Editing a minibinder against a Chloroflexota nucleotidyltransferase

The target was a predicted nucleotidyltransferase from Chloroflexota.

Target sequence: MPTARELGPEGWKPYLEAARRRPRPTVAIDLEERARLLDRAREAARALKAQFGARRVWLFGSLAHAAWFDPDSDVDLAVEGLPPQDFWKAWSAVEDIIRERPVDLIDWDMASDSLRQAIEEFGIEL

Starting binder sequence: QFTKEEYNFMREVFRRLLKRLREETGLPNFGFRDLKKYPPDRDEIFEELMDEVAEEFPNIDDEFVEAVRQFYEDILASQ

The two are predicted to dock like this:
Amino acid sequence: MPTARELGPEGWKPYLEAARRRPRPTVAIDLEERARLLDRAREAARALKAQFGARRVWLFGSLAHAAWFDPDSDVDLAVEGLPPQDFWKAWSAVEDIIRERPVDLIDWDMASDSLRQAIEEFGIEL
Amino acid sequence: QFTKEEYNFMREVFRRLLKRLREETGLPNFGFRDLKKYPPDRDEIFEELMDEVAEEFPNIDDEFVEAVRQFYEDILASQ
Repeated sequence: MPTARELGPEGWKPYLEAARRRPRPTVAIDLEERARLLDRAREAARALKAQFGARRVWLFGSLAHAAWFDPDSDVDLAVEGLPPQDFWKAWSAVEDIIRERPVDLIDWDMASDSLRQAIEEFGIEL
Repeated sequence: QFTKEEYNFMREVFRRLLKRLREETGLPNFGFRDLKKYPPDRDEIFEELMDEVAEEFPNIDDEFVEAVRQFYEDILASQ
């Protein structure tokens, strides 16, 4: 099975269509929870920029698209301009801000070309 | 500086460690800041995950594996 890294923008379409077919329990609660997590992600982006000198931060993955969001979604963030030696401290700081869900922080420059393209097309710059 | 493979190795080790410890402790917000106080078998779990991830990254040399171990110890010491 291809990984998310190996999928281009066209490879993501079947996953979007499958997500649209899934039954949705408790939609209003999911929308408010997603909104809360988005606010946390924006707060984390500000901290990455202010405390660690990050240039750009993106939210990607299931939280970035309401149709993909579910109660178990991780928070997936990509960061550009973070010194490599500070990456792990930055990940820890983001987890102190986004305490509700696991956070997956990636370095933009270390991501595959296909993942960067997917983030540019489907992600949210924070 | 880190190669892409070195970066991905280290990231995967810590991602799996935190996920495993969240499951074992029942604390869904378990993070790096909690490592020192939970659980008594965390070091064994860390070493198991290092071995598992190393099988997926066969080009990572032992010097870098030791560097990741040192970084893990530094995280614990900073608590």

All structures and binding effects here were computed rather than measured, and may be mistaken.

1. The first round changed the binder's arginine 11 to glutamine, arginine 15 to methionine and arginine 33 to tyrosine, and predicted binding was weaker. In the parent, Arg11 and Arg33 had formed salt bridges with target Asp104 and Asp96, while Arg15 lay against target Trp91. The variant could not be placed reliably, perhaps because neutral side chains cannot keep those bridges.

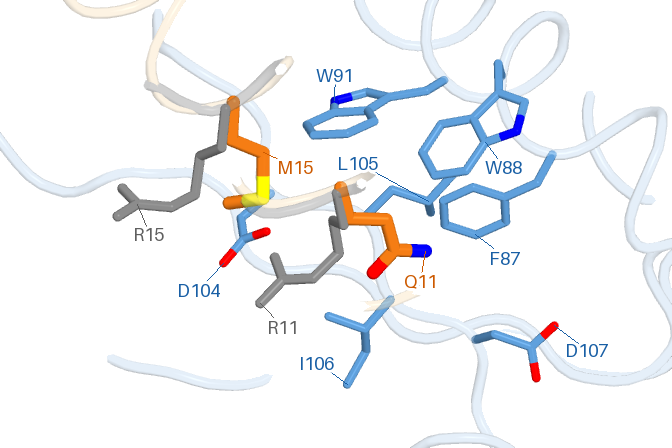
Arginine 11 to glutamine and arginine 15 to methionine, overlaid on the parent's pose near target Trp91 and Asp104, with old side chains gray, new ones orange and target residues blue. Only one of the repeated predictions is pictured each time, with dashes for its possible hydrogen bonds; the description keeps to bonds found in a majority of the models.

2. Changing arginine 15 to glutamine and phenylalanine 32 to arginine was expected to hurt. Binder Phe32, in a loop, had rested on target Trp91 and Ser92, and no dependable pose remained. A charge may suit that surface poorly, though either edit could have been responsible.

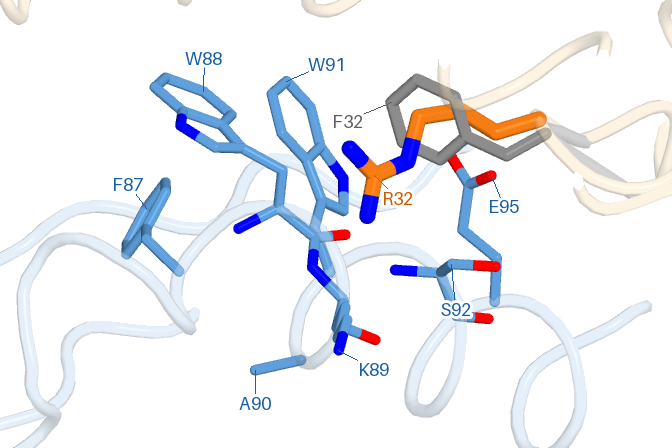
Phenylalanine 32 to arginine, overlaid on the parent's pose near target Trp91 and Ser92.

3. Glutamine 1 to glutamate with phenylalanine 32 to tyrosine was inferior by the score. The binding mode became uncertain. Binder Gln1 had made no lasting contact, so suspicion fell on the hydroxyl added to a ring that had lain against target Trp91.

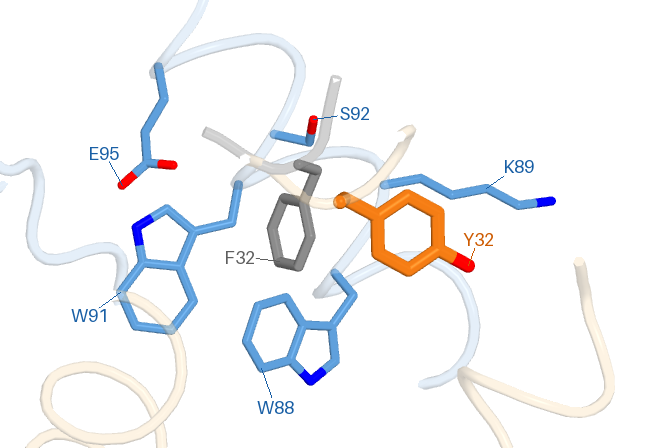
Phenylalanine 32 to tyrosine, with target Trp88, Trp91 and Ser92.

4. With arginine 11 to histidine alone, the modelled interaction got stronger. This residue in the binder's first helix gave up its salt bridge to target Asp104 and its contact with Ile106. Histidine still met Trp91, touched Arg5, and hydrogen-bonded to Asp104 and the Leu105 backbone. A compact polar ring apparently suited this target strand, and His11 was carried forward.

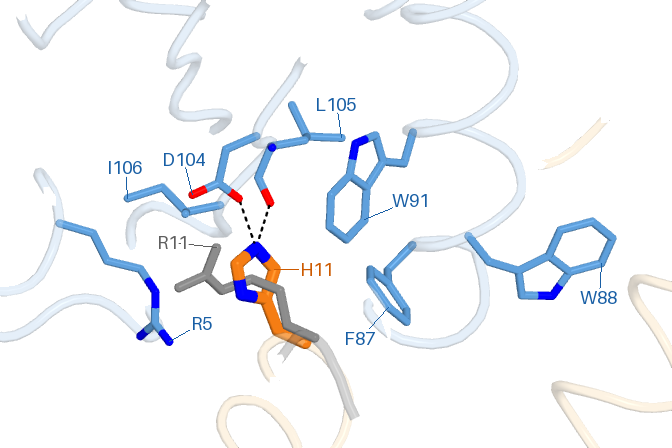
Arginine 11 to histidine, with target Arg5, Trp91, Asp104 and Leu105.

5. Arginine 15 to histidine and leucine 18 to alanine were predicted to be strongly deleterious. No credible pose was found. In the parent, Arg15 had only grazed target Thr3 and Asp104, and Leu18 target Trp91 and Glu95, so the contacts did not explain so large a loss.

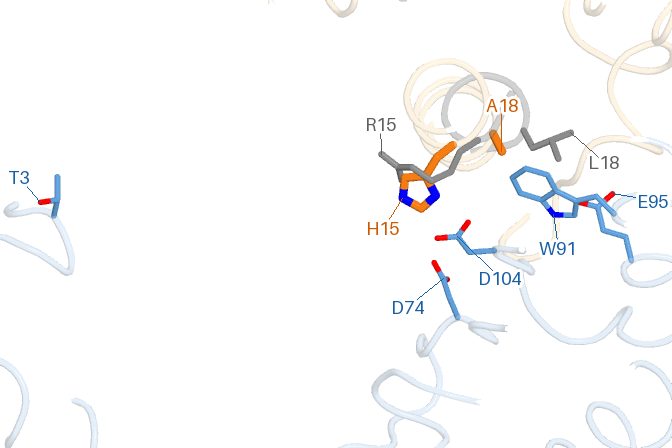
Arginine 15 to histidine and leucine 18 to alanine, with target Thr3, Trp91, Glu95 and Asp104.

6. Predicted binding was weaker after asparagine 29 to glutamate and isoleucine 75 to tyrosine. Binder Glu29 merely brushed target Arg99, as the asparagine had, and formed no salt bridge. Tyr75 just reached target Ser92, and binder Tyr7 gained contact with target Trp88. Nothing here clearly explained the decline.

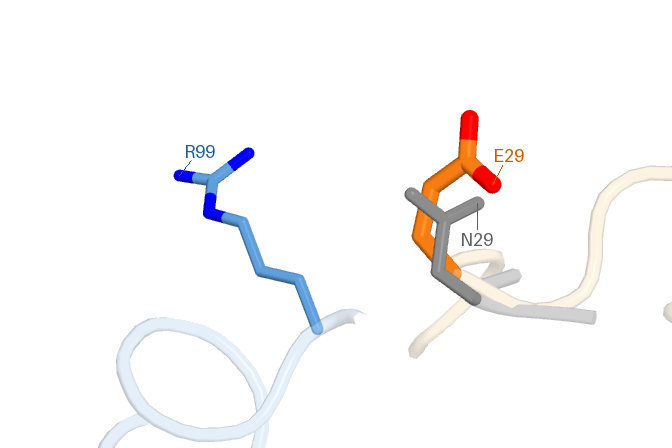
Asparagine 29 to glutamate, with target Arg99.

7. Lysine 4 to leucine, tyrosine 7 to valine and histidine 11 to isoleucine were expected to hurt badly. The old residues had hydrogen-bonded to the target backbone at Ala111, Asp107 and Leu105, respectively, and Tyr7 had also covered target Phe87 and Met110. Aliphatic side chains cannot make such bonds, which may be why the variant had no reliable placement.

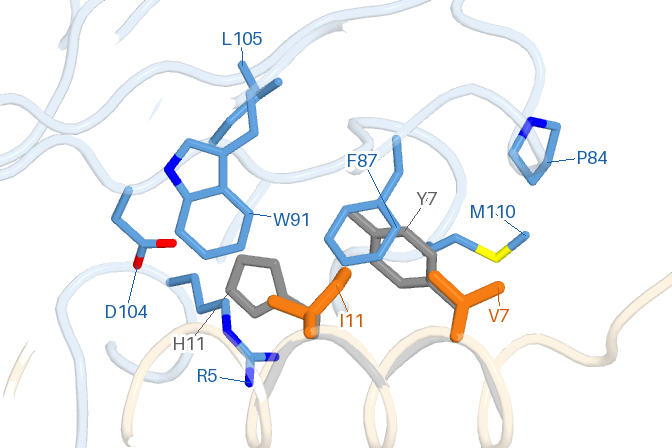
Histidine 11 to isoleucine and tyrosine 7 to valine, overlaid on the parent's pose near target Phe87, Asp104, Leu105 and Met110.

8. Phenylalanine 14 to alanine and glycine 31 to alanine made the modelled interaction much stronger. Binder Phe14 had made no consistent contact, whereas Ala14 sat against target Trp88 and Trp91. Ala31 met target Glu95 more fully than glycine had. Binder Met10 and Val13 also engaged Trp88, and Asn29 bonded to the target's Glu100 backbone. Removing bulk may have let the helix settle onto the tryptophans, but the edits were not separated. Both were kept.

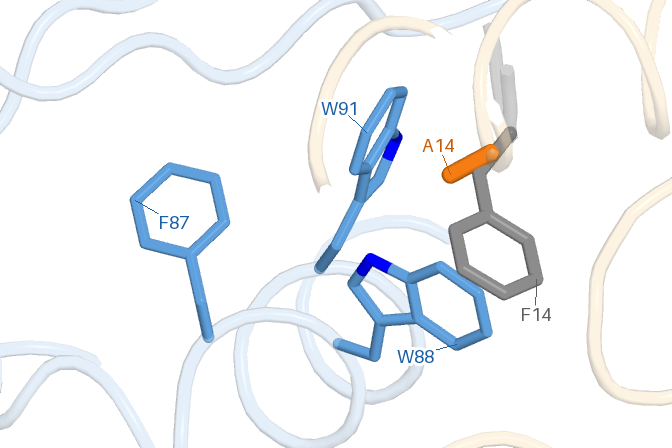
Phenylalanine 14 to alanine, with target Phe87, Trp88 and Trp91.

9. The combination of lysine 4 to valine, methionine 10 to valine and tyrosine 72 to tryptophan was inferior by the score. Binder Val4 still touched target Met110, and Trp72 made fuller contact with target Trp88. Val10 kept Trp88 but no longer reached target Phe87, suggesting that methionine's length was useful.

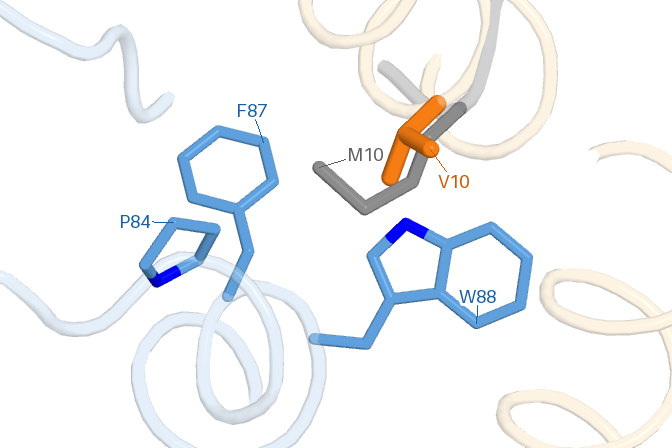
Methionine 10 to valine, with target Pro84, Phe87 and Trp88.

10. Lysine 4 to arginine, arginine 42 to serine and phenylalanine 71 to methionine were predicted to be beneficial. Binder Arg4 kept the packing against target Met110 and added a hydrogen bond to its backbone, despite lying near the like charge of target Arg116. Met71 retained target Trp88 but left Gln85, and position 42 stayed out of contact. The new bond was a plausible but untested cause, and all three edits entered the parent.

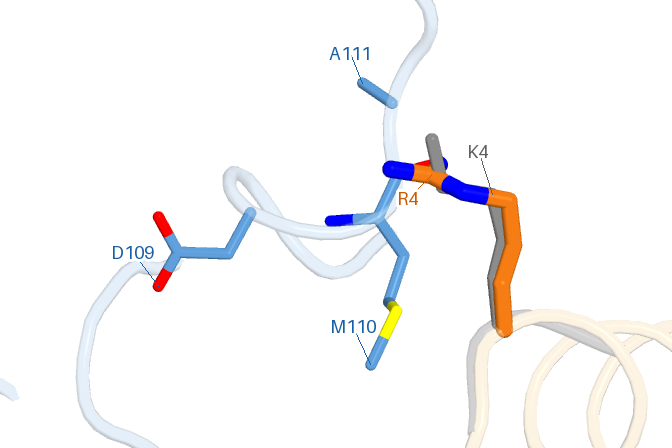
Lysine 4 to arginine, with target Asp109, Met110 and Ala111.

11. Histidine 11 to tyrosine was predicted to be neutral. Tyrosine kept the contact with target Trp91 and the hydrogen bond to Asp104, and traded the Leu105 backbone bond for packing on Asp104 and Ile106. Either polar ring seemed to serve, and the parent kept histidine.

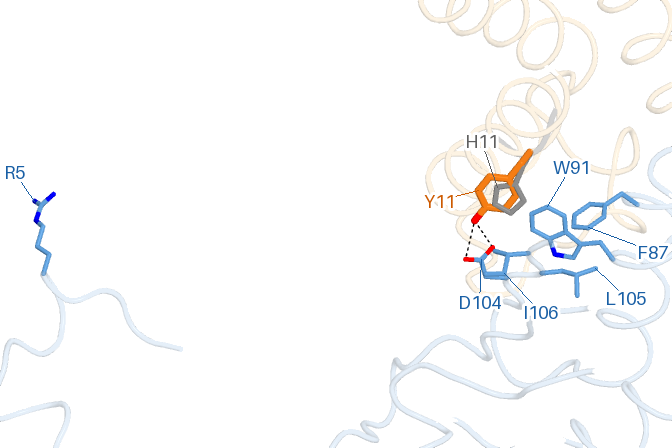
Histidine 11 to tyrosine, with target Trp91, Asp104, Leu105 and Ile106.

12. The modelled interaction got much weaker with phenylalanine 32 to valine. Binder Phe32 had spanned target Trp88, Trp91 and Ser92. Valine kept the backbone hydrogen bond to target Glu95 and touched Ser92 and Glu95, but reached neither tryptophan. Binder Phe46 and Val68 also lost Trp88, so the ring probably supported the surrounding packing too.

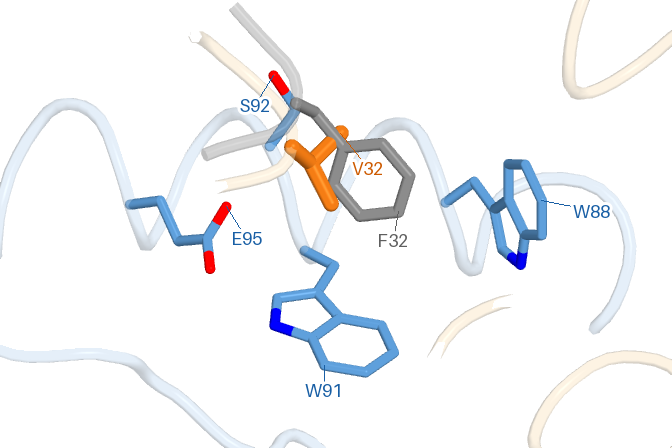
Phenylalanine 32 to valine, with target Trp88, Trp91, Ser92 and Glu95.

13. Methionine 10 to lysine with valine 13 to glutamate left predicted binding far weaker. Both old residues had lain on target Trp88, and Met10 on Phe87 as well. The variant found no convincing pose, consistent with the cost of burying charges against an aromatic patch.

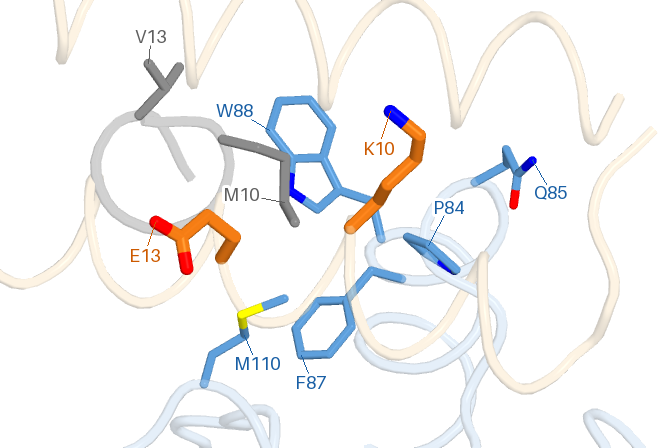
Methionine 10 to lysine and valine 13 to glutamate, overlaid on the parent's pose near target Phe87 and Trp88.

14. Arginine 4 to glutamine and phenylalanine 46 to tryptophan were markedly inferior by the score. Gln4 preserved the packing and backbone bond at target Met110, and Trp46 still touched target Trp88. Elsewhere, binder Leu18 left target Trp91, Arg22 lost its salt bridge to target Glu95, and Asn29 its bond to the target's Arg99 backbone. The larger ring may have shifted the binder.

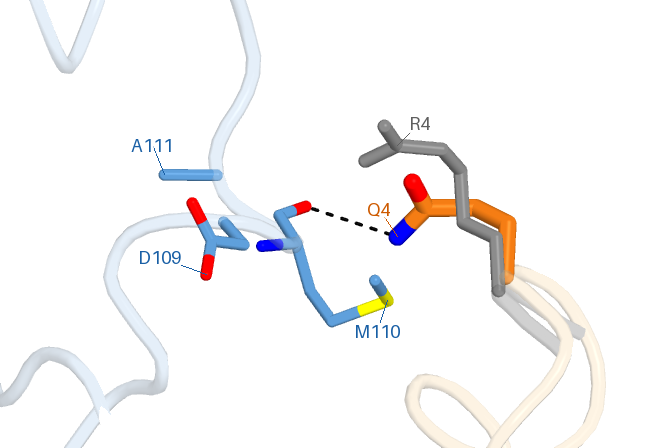
Arginine 4 to glutamine, with target Asp109, Met110 and Ala111.

15. Methionine 10 to arginine together with arginine 33 to methionine was expected to hurt considerably. Binder Arg10 kept the aromatic contacts and bonded to the target's Pro84 backbone. Met33 touched target Asp96 and Arg99, but lost the salt bridge to Asp96 and the bond to the Glu95 backbone. The bridge from binder Arg22 to target Glu95 also went, so poorer pairing with these acids may have contributed.

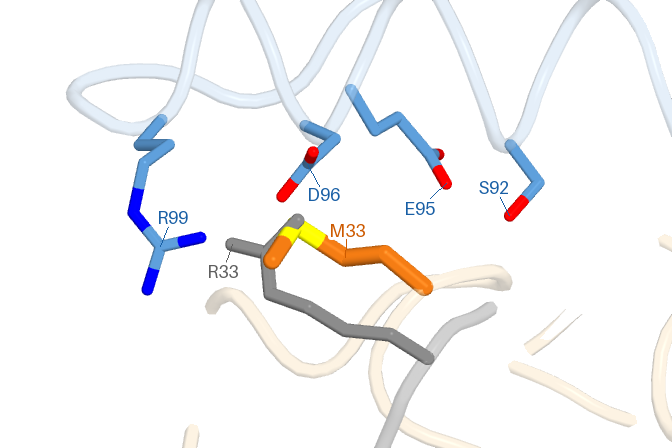
Arginine 33 to methionine, with target Ser92, Glu95, Asp96 and Arg99.

16. Phenylalanine 2 to isoleucine, valine 13 to leucine and phenylalanine 32 to tyrosine were predicted to be highly deleterious. Ile2 and Leu13 held their contacts with target Pro84 and Trp88, respectively. Tyr32 kept only target Ser92, losing both tryptophans and the bond to Glu95. As in round 3, the hydroxyl was suspect, though never tested alone.

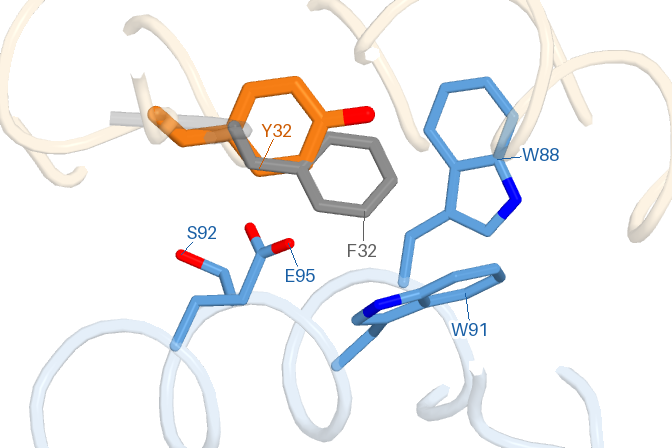
Phenylalanine 32 to tyrosine, with target Trp88, Trp91, Ser92 and Glu95.

17. After arginine 4 to methionine, histidine 11 to tyrosine and tyrosine 72 to glycine, predicted binding was much weaker. No trustworthy pose emerged. Tyr11 had been tolerated alone, which pointed toward the other edits. Methionine could not reproduce the side-chain bond to the target's Met110 backbone, and although Tyr72 had scarcely touched target Trp88, glycine may have loosened the binder's third helix.

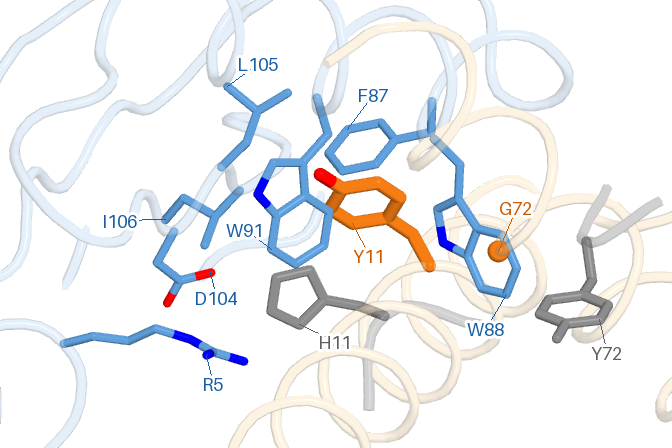
Histidine 11 to tyrosine and tyrosine 72 to glycine, overlaid on the parent's pose near target Trp88, Trp91 and Asp104.

18. Phenylalanine 32 to leucine weakened the modelled interaction. Leucine kept target Trp91, Ser92 and the bond to Glu95, but lost Trp88. It cost less than valine had, suggesting that contact with each tryptophan mattered.

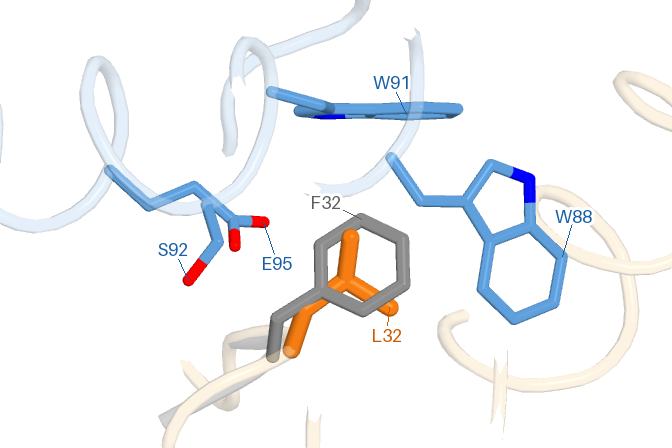
Phenylalanine 32 to leucine, with the parent overlaid on the new pose near target Trp88, Trp91 and Ser92.

19. Phenylalanine 2 to isoleucine, alanine 14 to phenylalanine and aspartate 62 to proline were expected to hurt. Ile2 only skimmed target Pro84 and Met110, and position 62 remained out of contact. Phe14 touched target Trp91 but not Trp88, which binder Met10, Val13 and Phe32 also lost. This echoed round 8 in reverse, suggesting that bulk at 14 held the binder off Trp88.

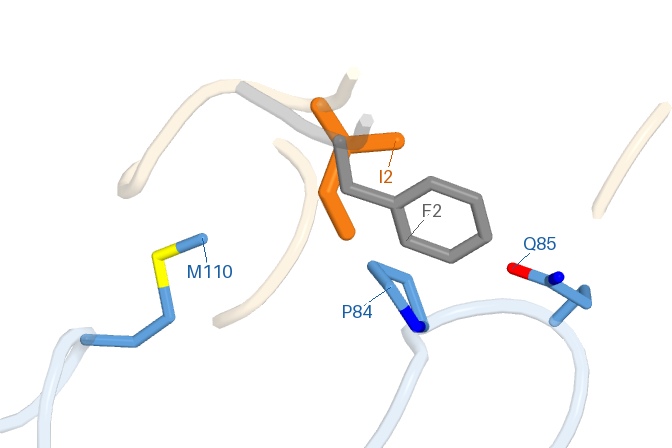
Phenylalanine 2 to isoleucine, with target Pro84, Gln85 and Met110.

The best design was the one from round 10, far superior to the start by the score and with a confidently modelled interface. It carried Arg4, His11, Ala14, Ala31, Ser42 and Met71.

Final binder sequence: QFTREEYNFMHEVARRLLKRLREETGLPNFAFRDLKKYPPDSDEIFEELMDEVAEEFPNIDDEFVEAVRQMYEDILASQ

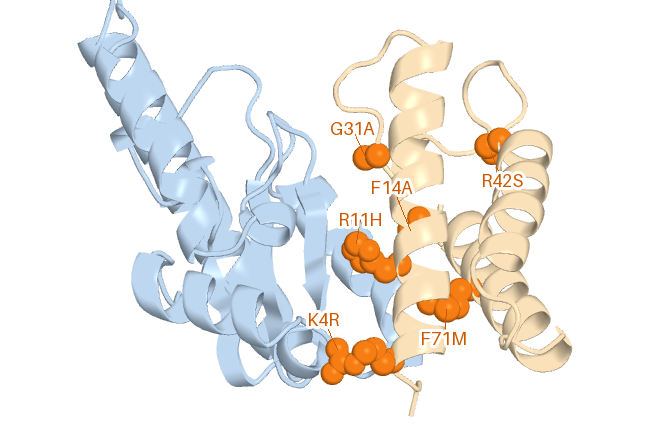
The final complex, with the target pale blue, the binder pale orange and the side chains that differ from the start as orange spheres.

The predictions favored a binder that closely covered the target's Phe87, Trp88 and Trp91. The clearest preference was for phenylalanine at binder position 32, spanning both tryptophans. Grouped edits also suggested a small residue at 14 and uncharged, nonpolar side chains at Met10 and Val13. Binder Phe46, Val68, Met71 and Ile75 completed the packing around target Trp88.

Around that patch, the predictions favored polar partners. Histidine or tyrosine at binder position 11 bonded to target Asp104, while binder Tyr7 and Arg4 reached the target backbone at Asp107 and Met110. Binder Arg22 and Arg33 paired with target Glu95 and Asp96.

The clearest thing to avoid was a smaller aliphatic residue at binder position 32. On evidence from combined edits only, the predictions also disfavored tyrosine or arginine there, bulk at 14, charges at 10 and 13, and removal of the hydrogen-bonding or salt-bridging side chains around the patch.